The target is the probable glycine cleavage system H protein.

Target sequence: MIEVGEYKVKEGLYYTKEHEWAQVLEDGTVLVGITDYAQKELGDIAYVELPEVGKEVKKGEVLCEVESVKAVSEVYAPVSGEVIEVNEELSDSPEKINEDPYGAWIAKIKPNNLEEELKELMDAEKYAEFLKSL

Starting nanobody, numbered sequentially along the chain: QLQLVETGGGLVKPGGSLRLSCVVSGFTLSNFYMAWVRQAPGKELEWVSDIRTWIGDTYYADSVKGRFTISTDNAKNTLYLQMSSLKPEDTAVYYCARRHPIFRGMFDYWGQGTQVTVSS

Modelled complex:
């Protein structure tokens, strides 16, 4: 883990400026969640509106929403593709995002333009530097 | 010492054009959502346009769609609003505003505004 003040950044992930993370799995699918920074700033997560399995998204489009005690926030797709799986545990236990943001994946995407789109994402070191600039 | 400074307002006849500029300092423009918001005399604030500055995708209120264009020059830390086909109902103070990075329904910093008057 890289530490930026109180915020943790997990190595081996890709990051957006909207504070999503993407994990590329061995089978080429992508797990998506929100970062430690995002969950700390949002506060206690009360509800996750999981996306529908089968939903197609483009990179940068709204994937789903999370609701904290403070606000509703959009989660943007870090890569283009089809939602093939959602983390059903978050329907009953949204607080897992606060407890373990890098383990509490929200959706799994089957990407359609992964190689090119990853070039536009930040690795952990670049995301850590981005957090320092905020 | 975050600052947003709007310029380019003025008096223009119906059908005319203006370009508003907003120079920002104290932050990197390309790290934030930026917006134009206007207030006509005696009216509530009206959102006009957004840009996600690092991707370049843009969003517009229906009242200005097709007539206004939001853009940035990230190297100059400057946000623009190109207004064309201006109507008297576009008369307002136009504000440059920065969206909060997490609570994106909120604006955390505003400029002082620039007056646009559209009249015969």
């Amino acid at each position: 883990m890289i530490e930026v003040g109180e915020y943790k950044v997990k190595e081996g992930l890709y990051y957006t400026k909207e504070h999503e993370w993407a994990q590329v799995l061995e089978d080429g699918t992508v797990l998506v969640g929100i970062t430690d920074y995002a969950q700390k700033e949002l506060g206690d997560i009360a509800y996750v509106e999981l996306p529908e399995v089968g939903k197609e998204v483009k990179k940068g489009e709204v994937l789903c929403e999370v609701e904290s005690v403070k606000a509703v926030s959009e989660v943007y797709a870090p890569v283009s593709g089809e939602v093939i799986e959602v983390n059903e545990e978050l329907s009953d236990s949204p607080e897992k995002i606060n407890e373990d943001p890098y383990g509490a994946w929200i959706a799994k995407i089957k990407p359609n333009n992964l190689e090119e789109e990853l070039k536009e994402l930040m690795d952990a070191e670049k995301y850590a530097e981005f957090l320092k600039s905020l | 010492q975050l600052q947003l400074v709007e310029t380019g307002g003025g008096l223009v006849k119906p059908g005319g054009s203006l370009r508003l500029s907003c120079v920002v300092s104290g932050f990197t423009l390309s790290n934030f959502y930026m917006a134009w918001v206007r207030q006509a005399p005696g009216k509530e604030l009206e959102w006009v346009s957004d840009i996600r500055t690092w991707i370049g995708d843009t969003y517009y209120a229906d009242s200005v769609k097709g007539r206004f264009t939001i853009s940035t020059d990230n190297a100059k830390n400057t946000l623009y609003l190109q207004m064309s086909s201006l109507k008297p109902e576009d008369t307002a103070v136009y504000y440059c505003a920065r969206r909060h990075p997490i609570f994106r329904g909120m604006f955390d910093y505003w400029g002082q505004g620039t007056q646009v008057t559209v009249s015969s």

All structures and effects on binding described here come from computational prediction, not from laboratory measurement.

## Step 1: R52H

The swap R52H, in the nanobody's CDR2 loop, makes predicted binding weaker. In the starting design, Arg52 forms a salt bridge with target Glu18 and lies against target Gly60, hydrogen bonding to its backbone. Histidine is shorter and mostly uncharged, so it probably cannot reproduce these interactions. The variant cannot be placed reliably on the target, and the starting design remains the current lead.

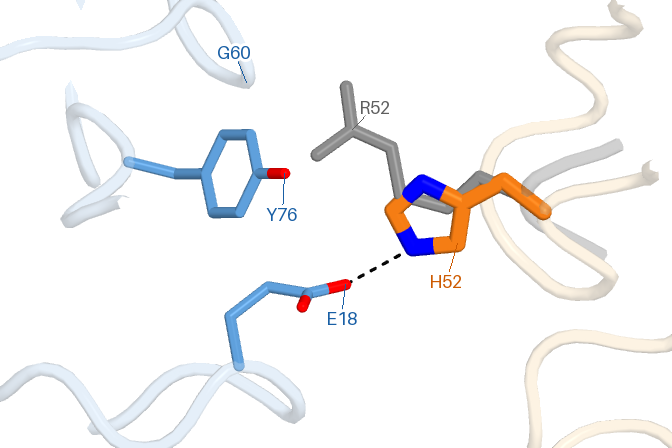
R52H is shown with the old side chain in gray, the new one in orange, and target Glu18, Gly60 and Tyr76 in blue. Dashes in these pictures mark polar contacts in a single prediction; only those that persist from model to model count as bonds in the text.

## Step 2: R52Y and I102L

Together, R52Y and the CDR3 swap I102L underperform in silico. Tyrosine removes the charge that pairs with target Glu18, while leucine reshapes a side chain nestled among target His19, Tyr37, Ala38, Glu41 and Leu42. No dependable bound structure emerges, and either change could be responsible.

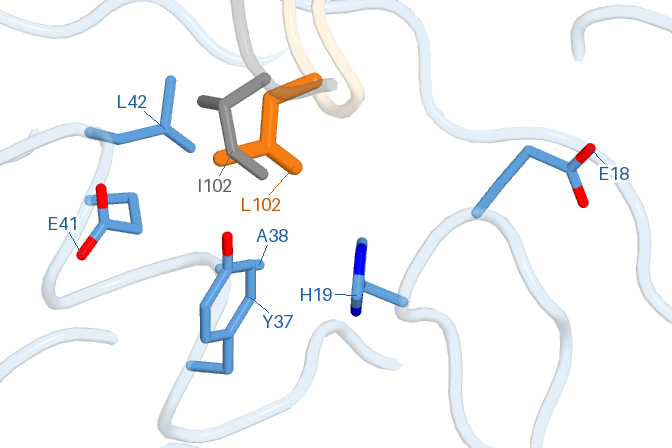
I102L is shown with target Glu18, His19, Tyr37, Ala38, Glu41 and Leu42.

## Step 3: R104M

Predicted binding is weaker with R104M in CDR3. The binder's Arg104 hydrogen bonds to the backbone of target Glu74, and the methionine side chain has no donor to replace it. Losing that bond, or the positive charge near an acidic residue, may explain the result, although the variant's position on the target is uncertain.

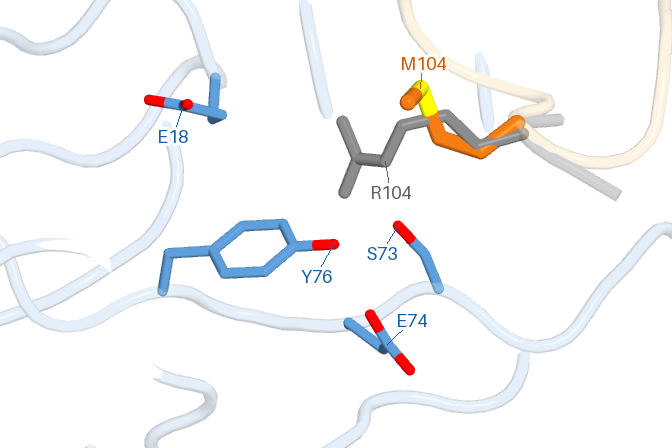
R104M appears beside target Glu18, Ser73, Glu74 and Tyr76.

## Step 4: Y33W and W54D

Combining Y33W in CDR1 with W54D in CDR2 weakens predicted binding. The binder's Tyr33 only grazes target Glu18 and Tyr76, whereas its Trp54 rests against target Lys17 and Glu18 and hydrogen bonds to the latter. Aspartate would replace that broad ring with a negative charge beside a glutamate. This is a plausible cause, but the swaps are not separated here and the new contacts cannot be assigned.

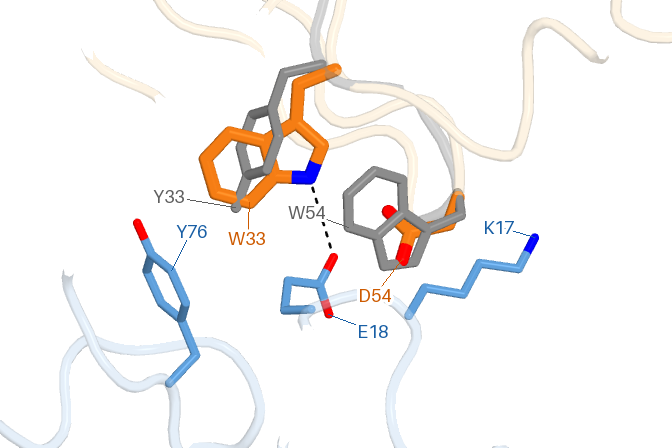
W54D and Y33W are drawn with target Lys17, Glu18 and Tyr76.

## Step 5: R52Q and R104I

The variant carrying R52Q and R104I underperforms the current lead in silico. Glutamine cannot form the salt bridge to target Glu18, and the isoleucine side chain cannot hydrogen bond to the backbone of target Glu74. The binder has no well-defined placement, perhaps because it has lost positive charge facing an acidic surface.

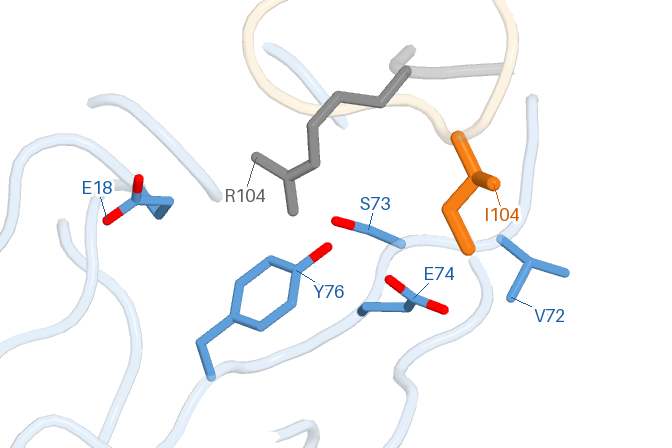
R104I is shown near target Glu18, Val72, Ser73, Glu74 and Tyr76.

## Step 6: R52D and F103L

With R52D and the CDR3 swap F103L, predicted binding is weaker. Aspartate reverses the charge facing target Glu18 and would be expected to repel it. Leucine replaces a ring that lies against target Leu42, Lys70 and Ala71. The modelled complex is too uncertain to show whether the smaller side chain fits there.

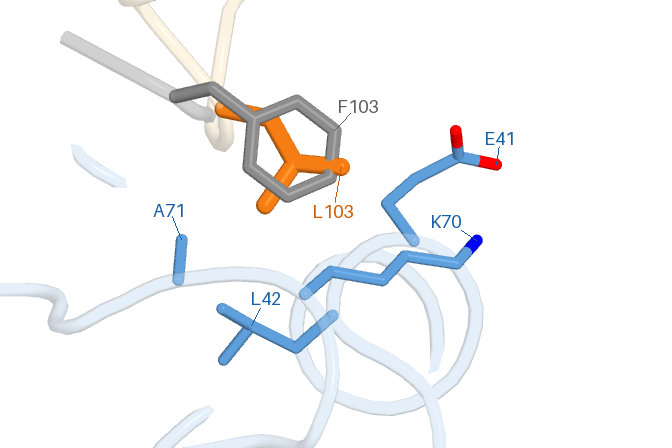
F103L appears with target Glu41, Leu42, Lys70 and Ala71.

## Step 7: R52Q

On its own, R52Q underperforms in silico, so it does not need the accompanying swap of step 5 to do harm. Glutamine can still donate hydrogen bonds, yet no reliable binding arrangement is found. This suggests that polarity is insufficient, and that arginine's charge and reach toward target Glu18 and Gly60 matter.

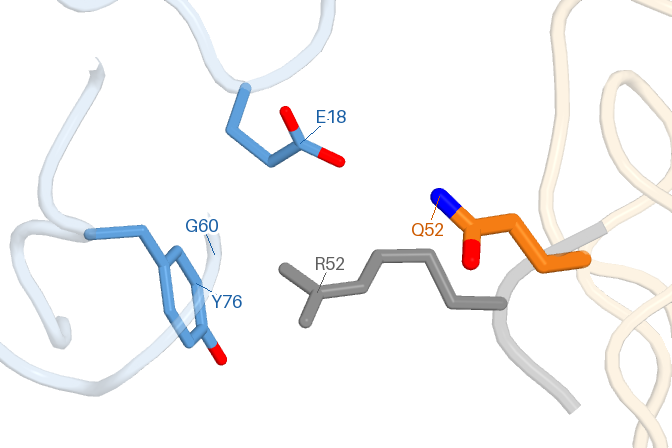
R52Q is drawn beside target Glu18, Gly60 and Tyr76.

## Step 8: N31W and R52S

Pairing N31W in CDR1 with R52S gives weaker predicted binding. The binder's Asn31 hydrogen bonds to target Lys17 and sits against target Phe130, an arrangement that a bulky tryptophan could disturb. Serine is short and cannot make the salt bridge to target Glu18. The new contacts are unresolved, and since losing Arg52 may suffice, little can be concluded about Trp31.

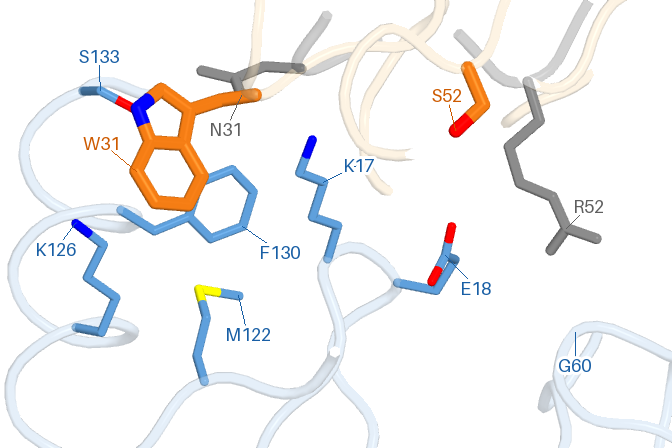
N31W and R52S are shown with target residues including Lys17, Glu18, Gly60 and Phe130.

## Step 9: F32I and R104Y

A design with F32I in CDR1 and R104Y underperforms in silico. Isoleucine offers a smaller, branched surface where the binder's Phe32 meets target Leu134. Tyrosine lacks the charge and flexibility of the arginine that reaches the backbone of target Glu74. Either loss could matter, and there is no trustworthy complex to distinguish them.

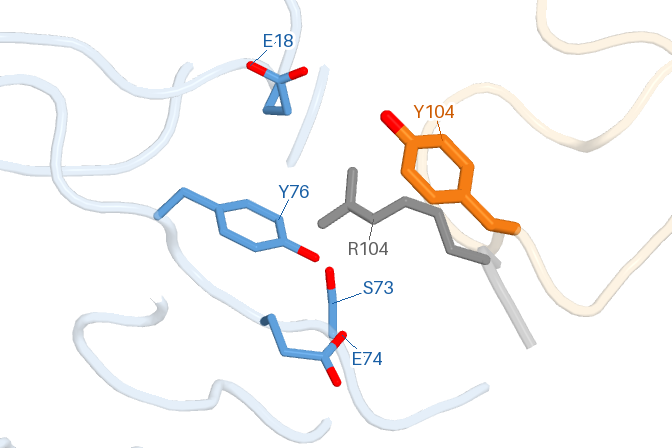
R104Y appears near target Glu18, Ser73, Glu74 and Tyr76.

## Step 10: R52N and W54F

Predicted binding is weaker when CDR2 carries both R52N and W54F. Asparagine gives up the salt bridge to target Glu18, and phenylalanine, though aromatic, lacks the ring NH with which tryptophan can hydrogen bond to that residue. The binder's placement is uncertain, but steps 1 and 7 suggest that removing the arginine could be enough.

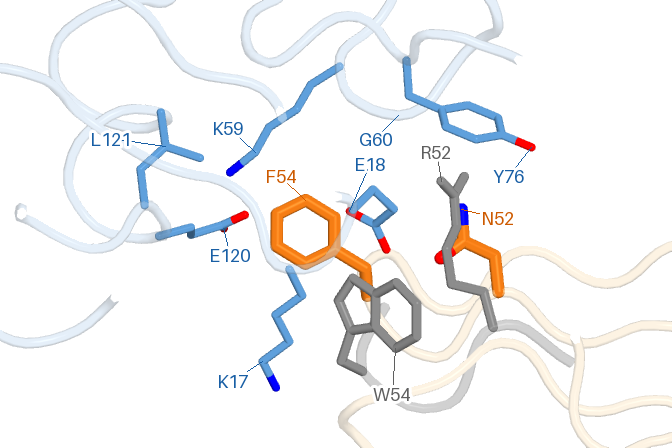
W54F and R52N are drawn with target residues including Lys17, Glu18, Gly60 and Tyr76.

## Step 11: S30D

The CDR1 swap S30D leaves predicted binding essentially unchanged. The binder's Ser30 hydrogen bonds to target Lys17 through its backbone, and aspartate keeps that bond while adding a salt bridge to the same lysine. The ion pair may only just repay the cost of displacing water from the charges. The swap is not kept, and the starting design is still the current lead.

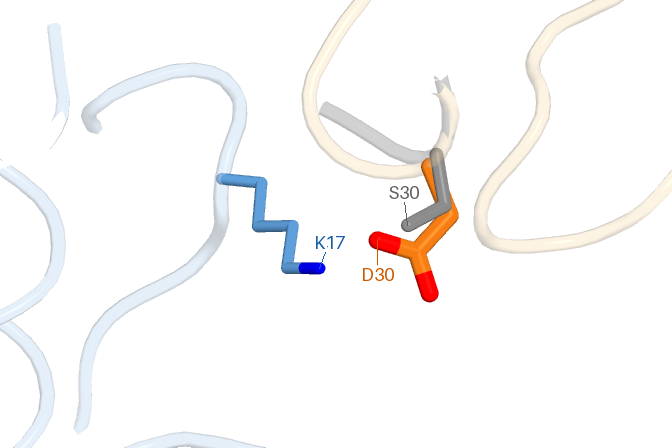
S30D is shown beside target Lys17.

## Step 12: F32R

F32R underperforms the current lead in silico. It puts a flexible, charged side chain in place of the ring that rests against target Leu134, and the binder no longer settles into a clear position. A leucine offers no partner for that charge, so lost hydrophobic contact is a reasonable explanation.

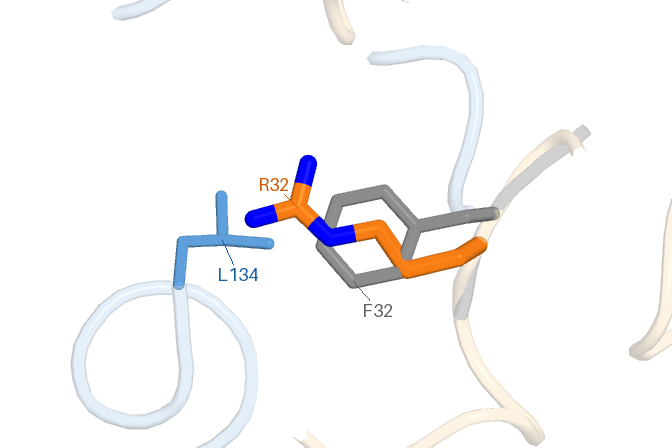
F32R appears next to target Leu134.

## Step 13: F103I and G105Q

With F103I and G105Q, both in CDR3, predicted binding is much stronger. Where the binder's Phe103 meets target Leu42, Lys70 and Ala71, Ile103 leans on Lys70. The binder's Gly105 has no persistent contact, but Gln105 hydrogen bonds to the backbone of Val72 in a target strand. Elsewhere, binder Arg52 loses its close packing against target Gly60.

The new hydrogen bond may anchor the loop, and replacing glycine or adding a β-branched residue may stiffen it. Neither swap is tested alone, so the gain belongs to the pair. Both are carried forward in the current lead.

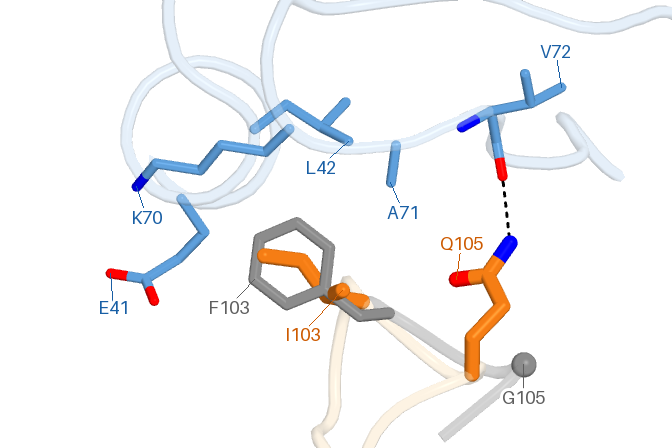
F103I and G105Q are shown with target Glu41, Leu42, Lys70, Ala71 and Val72.

## Step 14: Y33W

Adding Y33W yields a design that outperforms the current lead in silico. The binder's Trp33 only brushes target Tyr76, much as tyrosine does, so direct contact does not explain the gain. Elsewhere, the backbone of binder Ile102 gains a hydrogen bond to target Ser73, while binder Trp54 loses its hydrogen bond to target Glu18 and binder Arg104 loses one to that residue's backbone.

The larger ring may shift how the loops sit. Y33W joins the current lead, and the result points toward W54D as the liability in step 4, although CDR3 differs between the two designs.

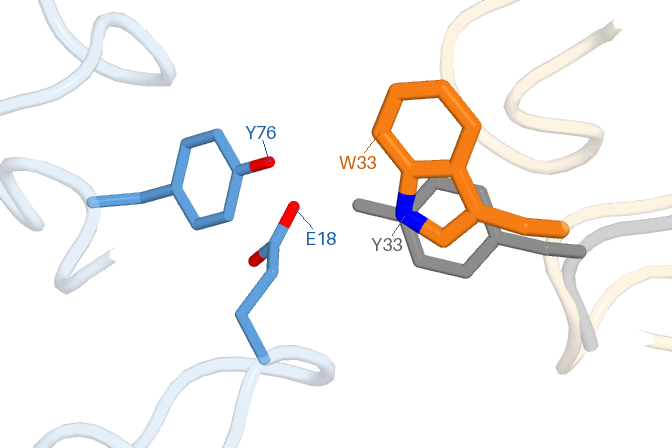
Y33W is drawn near target Glu18 and Tyr76.

## Step 15: H100W

Predicted binding becomes weaker with H100W in CDR3. Histidine and tryptophan both make only glancing contact with target Glu41, and in the variant the binder's Ile103 no longer rests against target Lys70. The extra bulk may displace the loop without adding useful contact, and His100 is retained.

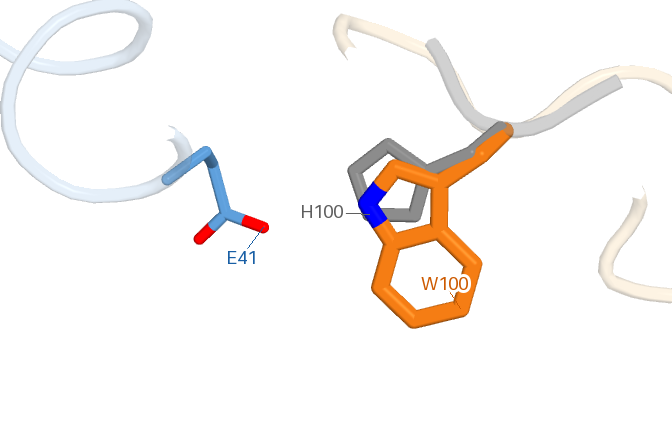
H100W appears beside target Glu41.

## Step 16: S30D

Applied to the current lead, S30D performs about the same in silico. The backbone hydrogen bond to target Lys17 persists, this time without the salt bridge of step 11. Both results fit a contact that depends mainly on the binder's backbone, and serine stays.

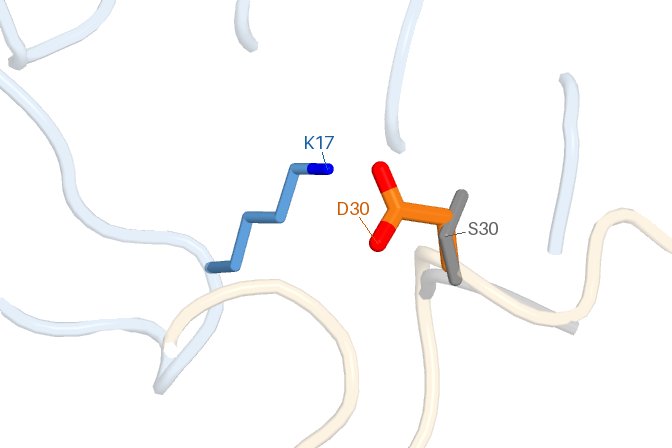
S30D is drawn with target Lys17.

## The final design and the target's preferences

The best design overall is that of step 14, carrying Y33W, F103I and G105Q. Its predicted binding is much stronger than that of the starting design, and its interface is modelled with moderate confidence.

Final sequence: QLQLVETGGGLVKPGGSLRLSCVVSGFTLSNFWMAWVRQAPGKELEWVSDIRTWIGDTYYADSVKGRFTISTDNAKNTLYLQMSSLKPEDTAVYYCARRHPIIRQMFDYWGQGTQVTVSS

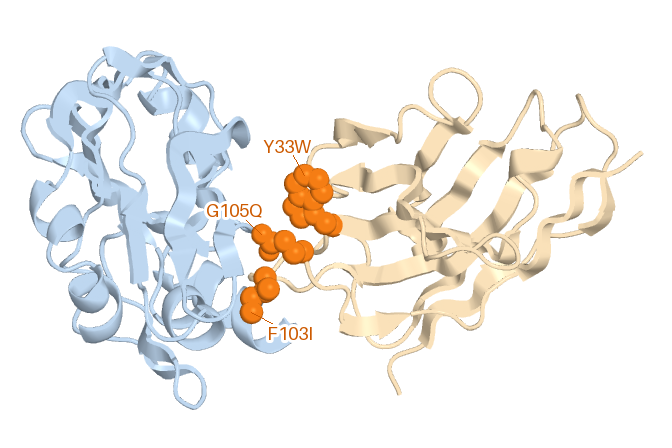
The whole final complex is shown with the target in pale blue, the binder in pale orange, and the side chains changed by Y33W, F103I and G105Q as orange spheres.

The predictions favor a CDR3 that combines hydrophobic packing with hydrogen bonds to the target strand around Val72 and Ser73. Binder Ile102 fits among target His19, Tyr37, Ala38, Glu41 and Leu42, and its backbone bonds to target Ser73. A branched aliphatic residue at binder position 103 and an amide at 105 are favored as a pair, with Ile103 against target Lys70 and Ala71 in the final complex and Gln105 reaching the backbone of target Val72.

In CDR2, the predictions favor the long, positive Arg52 facing target Glu18 and Gly60, since every design that replaces it fares worse. The aromatic Trp54 covers target Lys17 and Glu18, though it is never varied alone. In CDR1, the favored residues are a hydrophobic Phe32 against target Leu134 and a tryptophan at position 33, whose benefit appears indirect. Binder Asn31 keeps its contacts with target Lys17 and Phe130, and binder position 30 accepts serine or aspartate.

The predictions disfavor removing Arg52, placing arginine at binder position 32 and enlarging His100 to tryptophan. Uncharged replacements for Arg104 are also disfavored in the starting design, although only methionine is tested alone and this arginine is not among the main contacts of the final interface.